The target is a methyl-accepting chemotaxis transducer/sensory box protein from Pseudomonas syringae group genomosp. 2.

Target sequence: MDLHSLMAAIDRSQAMIEFDLEGNILRANTNFLDCVGYRLDEVQGRHHRMFCTPEHASSVEYATFWEKLGKGAFDEGQYKRLGKNGREIWLQATYNPVFDEQGNPFKVVKFATDVTQQRKTNAEYEGKVAAIDRSFAEHHRVRPERPRAQRQRKLPQGAGLSSG

Starting minibinder, the first template: MTIEELIEKIKEIGFEKPSYERLFRALLHHFLKVLKAIEDSDGKRREEILKRMERFLRSILEAMEQ

This is the structural model for those sequences.
Amino acid sequence: MDLHSLMAAIDRSQAMIEFDLEGNILRANTNFLDCVGYRLDEVQGRHHRMFCTPEHASSVEYATFWEKLGKGAFDEGQYKRLGKNGREIWLQATYNPVFDEQGNPFKVVKFATDVTQQRKTNAEYEGKVAAIDRSFAEHHRVRPERPRAQRQRKLPQGAGLSSG
Amino acid sequence: MTIEELIEKIKEIGFEKPSYERLFRALLHHFLKVLKAIEDSDGKRREEILKRMERFLRSILEAMEQ
């Protein structure tokens, strides 16, 4: 199997977007464009900050995120993002530096999956369980100390992410 | 066959070239994170996510067996 076959399989099934080391968009496939609601000509050459709130885009955390990626770091998490017309979406994503033959990073590949509906369902369930649990929570622990609460706290750091 | 079983089968075959093996492993890592993110969910969106993962993995397995 060759790289062309791998890339074709990705483009048929998965959302993928590529950036330079400073966060400028190099290309995005159809699955990613459908996820965010943009055409390619609306995103190509623009910066990753177009998918972030203005508050996050101007934050030190966001600048640090791209600095670390540009040095070859990896990042992952669930990120609050803005699609076209300000539509709020939640992406489970990974940011993957790509290295040249000399071991230097030269671009970043992001894989993303829209988990907005799963987050809405989880929030709705947690609200219902919290209301019920007030009467017997000590004995049943129906909501263990899950990373979900921790991930939701990551959301406020600039529209729900560590610059990712 | 489950997503996890497909992943294990592809790992057993392996890739001959390191350059795209790294990209493929990055995508497998992404899948594991997505599986964790949706593990408590159900419904059409969960099924769509799983079908897209399966489509990718079967395409890779088919290409590797040719």

Every structure and every change in binding described here is a computed prediction, not a measurement.

What happens when the binder's second helix receives Arg22Tyr? The mutant scores level with the template. The arginine has no lasting contact with the target, while the tyrosine hydrogen-bonds to the backbone of target Pro97. That extra bond brings no evident gain, and Arg22 stays.

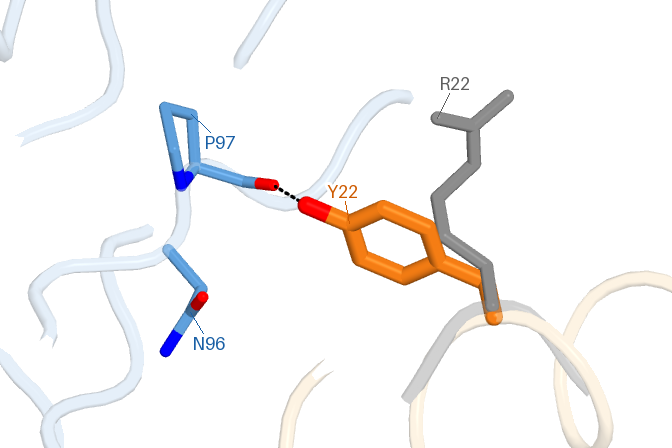
Arg22Tyr is shown near target Asn96 and Pro97, with the old side chain in gray, the new one in orange and target residues in blue. Each close-up shows one of several predicted models, with close polar atoms joined by dashes; the text follows the consensus of the predictions, so the two can differ.

How does Phe56Met, in the binder's third helix, fare? Predicted affinity holds steady. The phenylalanine ring rests against target Leu6, Ala9 and Ile10, whereas methionine only grazes Ala9, Ile10 and Ser13. New contacts elsewhere, including a salt bridge from binder Lys17 to target Glu101, may offset the looser fit. The template keeps Phe56.

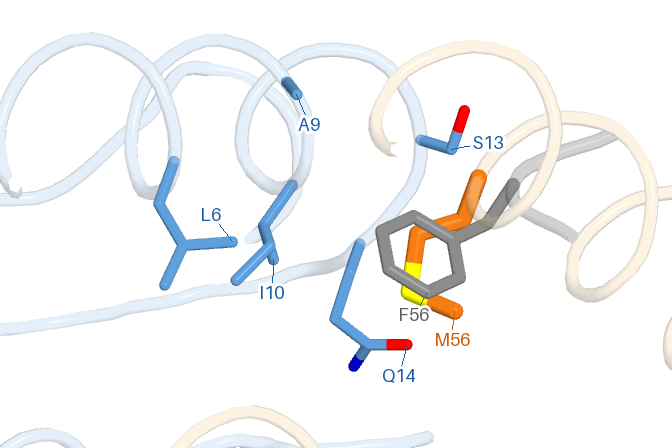
Phe56Met is shown with target Leu6, Ala9, Ile10 and Ser13.

What does His30Leu do in the second helix? This mutant scores far below the template and is dropped. The histidine lies against target Phe111 and Ala112 and hydrogen-bonds to Thr113. Leucine still meets the first two and adds Gln92 and Ala93, but its side chain cannot make the hydrogen bond. The binder also moves, and its Ala26 and His29 lose their contacts with target Asn96 and Phe74, respectively.

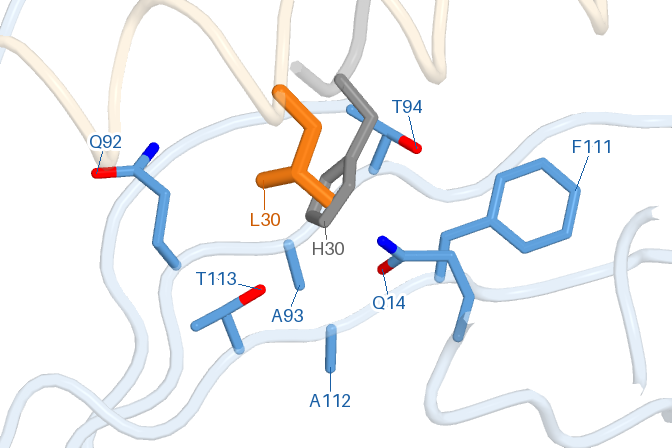
His30Leu is shown with target Gln92, Ala93, Phe111, Ala112 and Thr113.

And His30Met, at the same position? It underperforms in silico by a wide margin, so His30 remains. Methionine touches the same target residues as leucine, likewise lacks the bond to Thr113, and again displaces the binder. Since a branched and a flexible hydrophobic side chain fare alike, this site on the target's strands probably needs histidine's hydrogen bonding, its flat shape, or both.

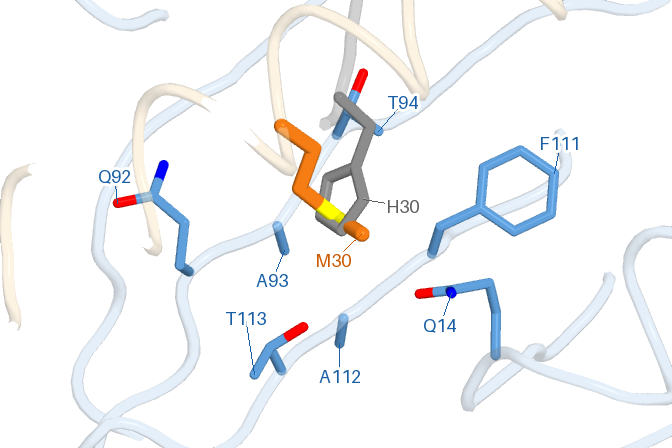
His30Met is shown with target Gln92, Ala93, Phe111, Ala112 and Thr113.

What is the effect of His29Gln, one residue earlier? By the model, the mutant is about as likely to bind as the template. His29 leans on target Phe74 and hydrogen-bonds to Glu76, and glutamine maintains neither interaction. These histidine contacts therefore seem to contribute little. The mutation is not kept.

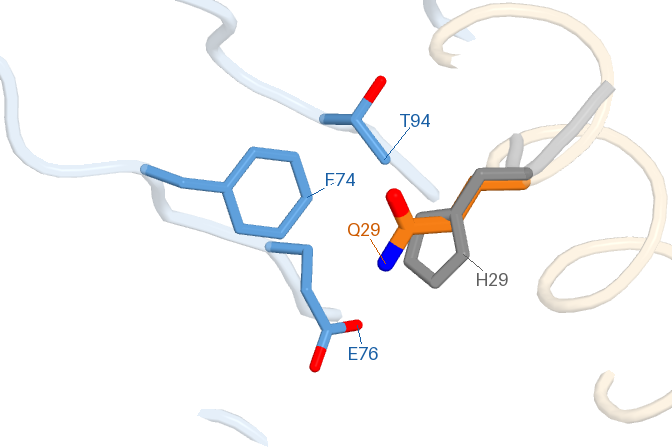
His29Gln is shown with target Phe74, Glu76 and Thr94.

How does the second helix respond to Lys33Met? Predicted affinity hardly moves, and the template stands. The lysine lies along target Glu76 and Gln92 and forms a salt bridge with the glutamate. Uncharged methionine retains only Gln92. Salt bridges open to water often yield little net energy, which may explain the tolerance.

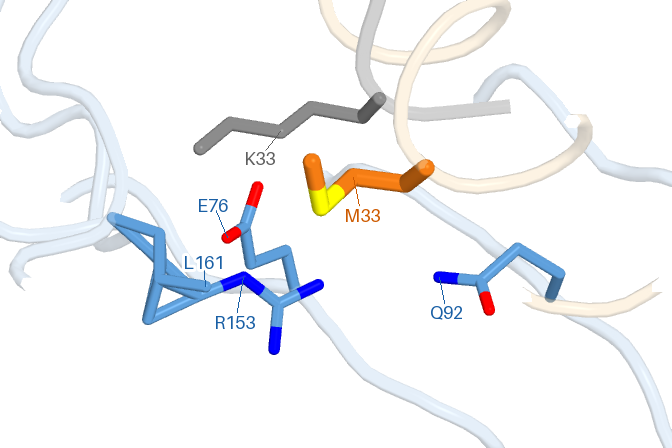
Lys33Met is shown with target Glu76 and Gln92.

Back in the third helix, what comes of Phe56Leu? Predicted affinity falls, and the mutation is discarded. Of the ring's three target partners, Leu6, Ala9 and Ile10, leucine keeps only Ile10. Binder Arg52 also loses its hydrogen bond to the backbone of target Ser13, and binder Ile49 leaves Thr113. Short, branched leucine may adapt to this helical surface less well than the longer, more pliable methionine.

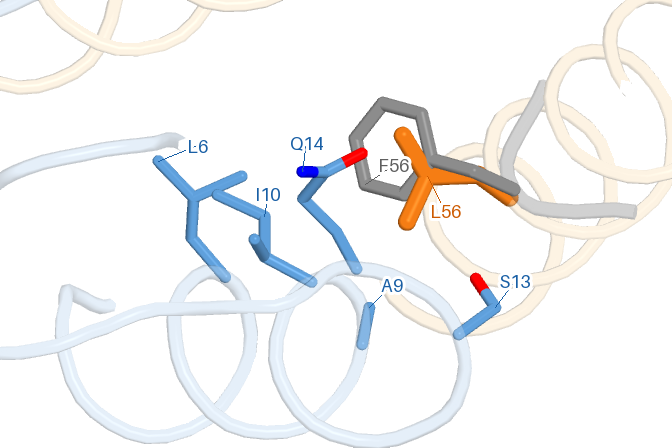
Phe56Leu is shown with target Leu6, Ala9, Ile10 and Ser13.

What about Ser41Thr, in the loop after the binder's second helix? The two designs perform alike in silico. Serine and threonine both sit against target Gln118, so the added methyl group appears to fit without finding anything new to do. Ser41 is retained.

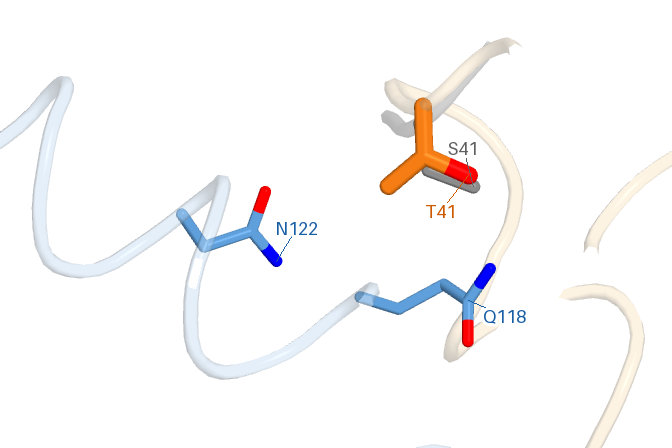
Ser41Thr is shown with target Gln118 and Asn122.

How does Arg52Tyr, in the third helix, compare? It scores about the same as the template and is not adopted. The arginine hydrogen-bonds to target Asn31 and the Ser13 backbone, and its own backbone bonds to Gln14. Tyrosine merely brushes Ser13. Hydrogen bonds gained elsewhere may compensate, from binder Glu16 to the backbone of target Met1 and from binder His30 to target Gln14.

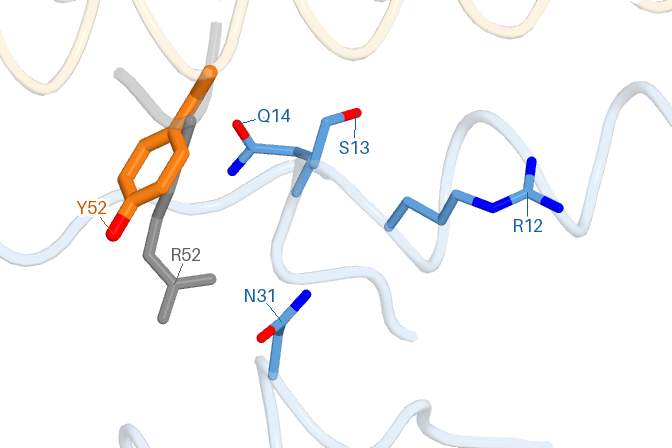
Arg52Tyr is shown with target Ser13, Gln14 and Asn31.

What follows from reversing a charge in the second helix with Lys36Glu? The predicted affinity is essentially unchanged. Neither lysine nor glutamate engages the target consistently, so the sign of the charge here seems to matter little. The template keeps its lysine.

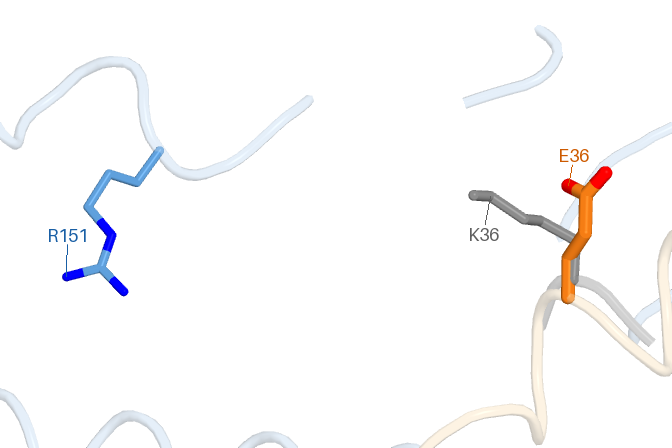
Lys36Glu is shown with target Arg151.

Where does Phe31Ile, in the same helix, leave the design? It is neither more nor less likely to bind, by the model. The phenylalanine presses against target Gln14, which the smaller isoleucine scarcely reaches. A ring on this polar neighbour appears optional, and the mutation is set aside.

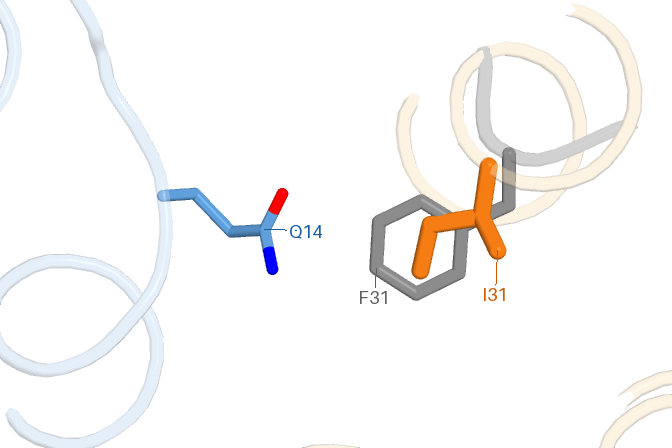
Phe31Ile is shown with target Gln14.

What does His29Tyr bring to the second helix? This mutant outperforms the template in silico. Tyrosine gives up histidine's hydrogen bond to target Glu76, keeps the contact with Phe74 and extends to Thr94. The binder resettles, gaining hydrogen bonds from its Glu16 to the backbone of target Met1 and from its His30 to target Gln14. Glutamine made no difference here, so the benefit plausibly comes from a larger aromatic ring covering more surface. His29Tyr joins the template.

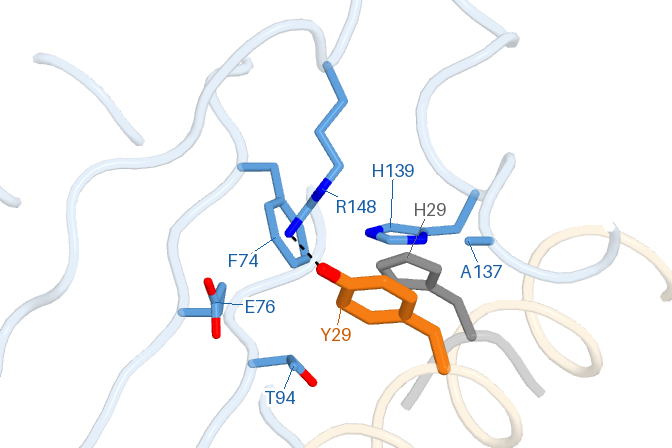
His29Tyr is shown with target Phe74, Glu76 and Thr94, with the old binder overlaid on the new pose.

On this Tyr29 template, what does Leu35Asp do? Predicted affinity stays where it was. This second-helix position makes no persistent target contact as either leucine or aspartate, which may be why so sharp a change in chemistry is tolerated. Leu35 remains.

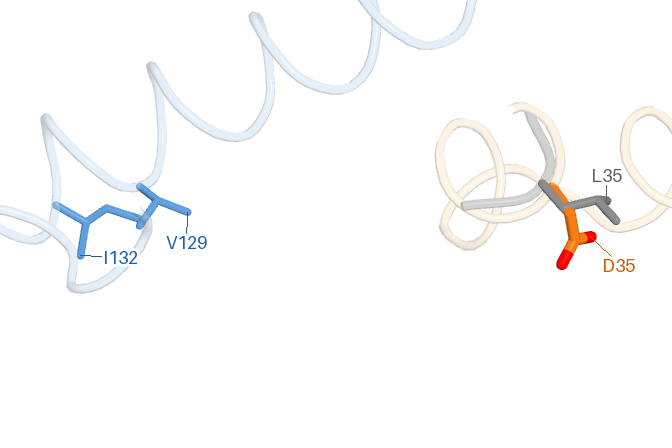
Leu35Asp is shown with target Val129 and Ile132.

How does the third helix take Met53Phe? The mutant is far less likely to bind, by the model, and is rejected. Neither side chain has a regular target partner, so direct contacts do not explain the drop. The binder shifts, however, and its His30 loses contact with target Ala93 and the hydrogen bond to Gln14. A bulky, rigid ring may disturb how the binder's own helices fit together.

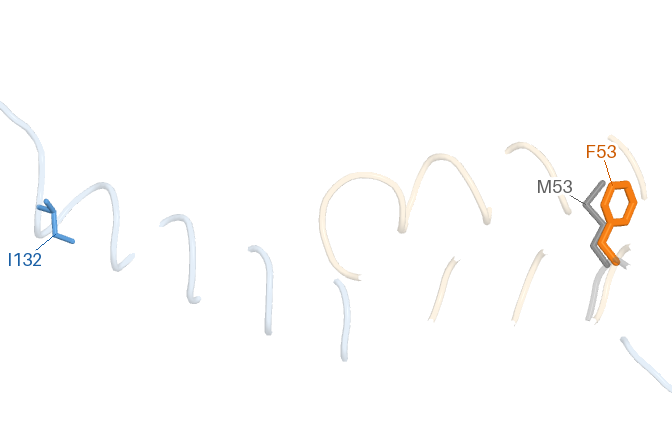
Met53Phe is shown with target Ile132.

What results from Ile3Val, in the binder's first helix? It scores on a par with the template, which keeps Ile3. The binder's placement changes, but neither residue holds on to the target, and removing one carbon here seems to be of little consequence.

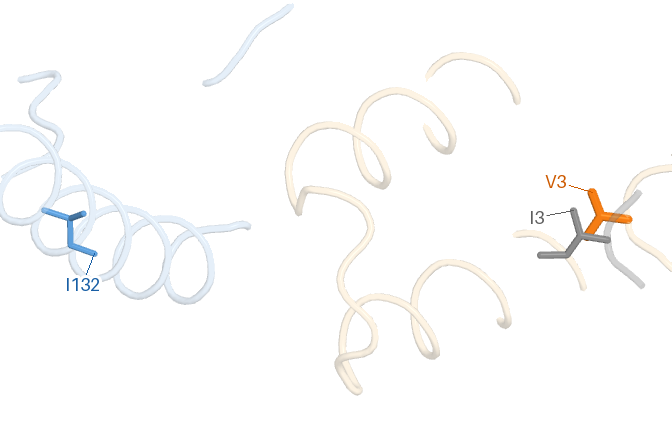
Ile3Val is shown with target Ile132.

What is the outcome of Leu32Gln, in the second helix? Predicted affinity rises, and the mutant becomes the template. Neither leucine nor glutamine makes a stable target contact, so the effect is presumably indirect. As the binder repositions, its Leu23 reaches target Leu161 and its Tyr29 reaches target Leu155. Meanwhile, the hydrogen bond from binder His30 to target Gln14 and the salt bridge from binder Lys33 to target Glu76 disappear. The new hydrophobic contacts may outweigh these losses.

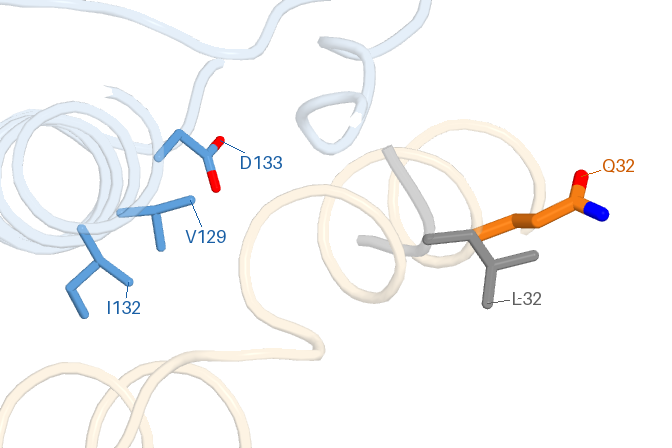
Leu32Gln is shown with target Val129, Ile132 and Asp133.

With Tyr29 and Gln32 in place, what does Ile60His do in the third helix? It scores far below the template and is not carried forward. Isoleucine nestles among target Met1, Leu6 and Ala9, while histidine touches only Met1. Binder Glu16 and Tyr20 also lose their hydrogen bonds to the backbones of target Met1 and Leu3, respectively. A polar ring probably suits this oily patch poorly.

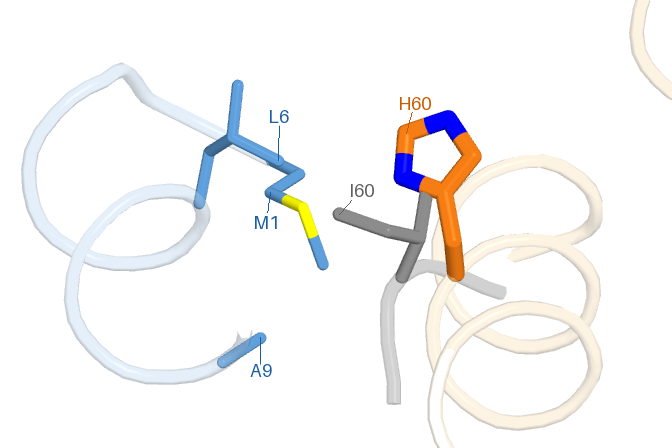
Ile60His is shown with target Met1, Leu6 and Ala9.

The best design overall carries His29Tyr and Leu32Gln. It scores far above the starting design, and its interface is predicted with confidence.

Final sequence: MTIEELIEKIKEIGFEKPSYERLFRALLYHFQKVLKAIEDSDGKRREEILKRMERFLRSILEAMEQ

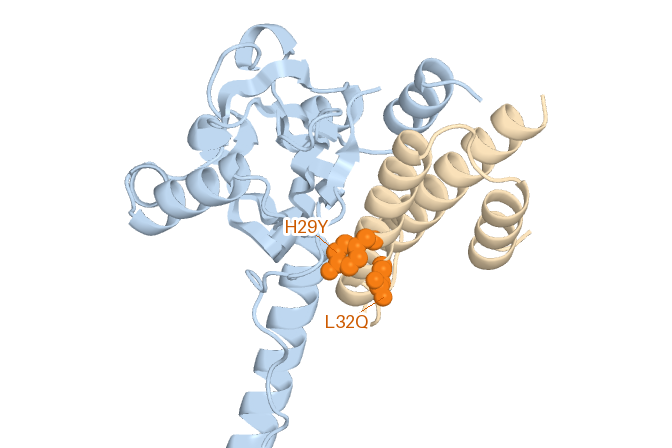
The final complex is shown with the target in pale blue, the binder in pale orange and the side chains that differ from the start as orange spheres.

For this target, the predictions favor hydrophobic cover over its Met1, Leu6, Ala9 and Ile10. That means isoleucine rather than histidine at binder position 60, and phenylalanine or methionine rather than leucine at 56. Binder Tyr20, Leu23 and Leu27 extend the cover toward target Phe111, though they were not varied. On the target's strands, the predictions favor histidine at binder position 30, bonded to target Thr113, and tyrosine at 29, against target Phe74 and Thr94.

Away from direct contact, the model prefers glutamine to leucine at binder position 32, and methionine to phenylalanine at 53. Binder positions 22, 31, 33, 41 and 52 each tolerate the one substitution tried, even where polar bonds are lost. The changes the predictions most strongly advise against are leucine or methionine at 30, an aromatic ring such as phenylalanine at 53, and a polar ring at 60.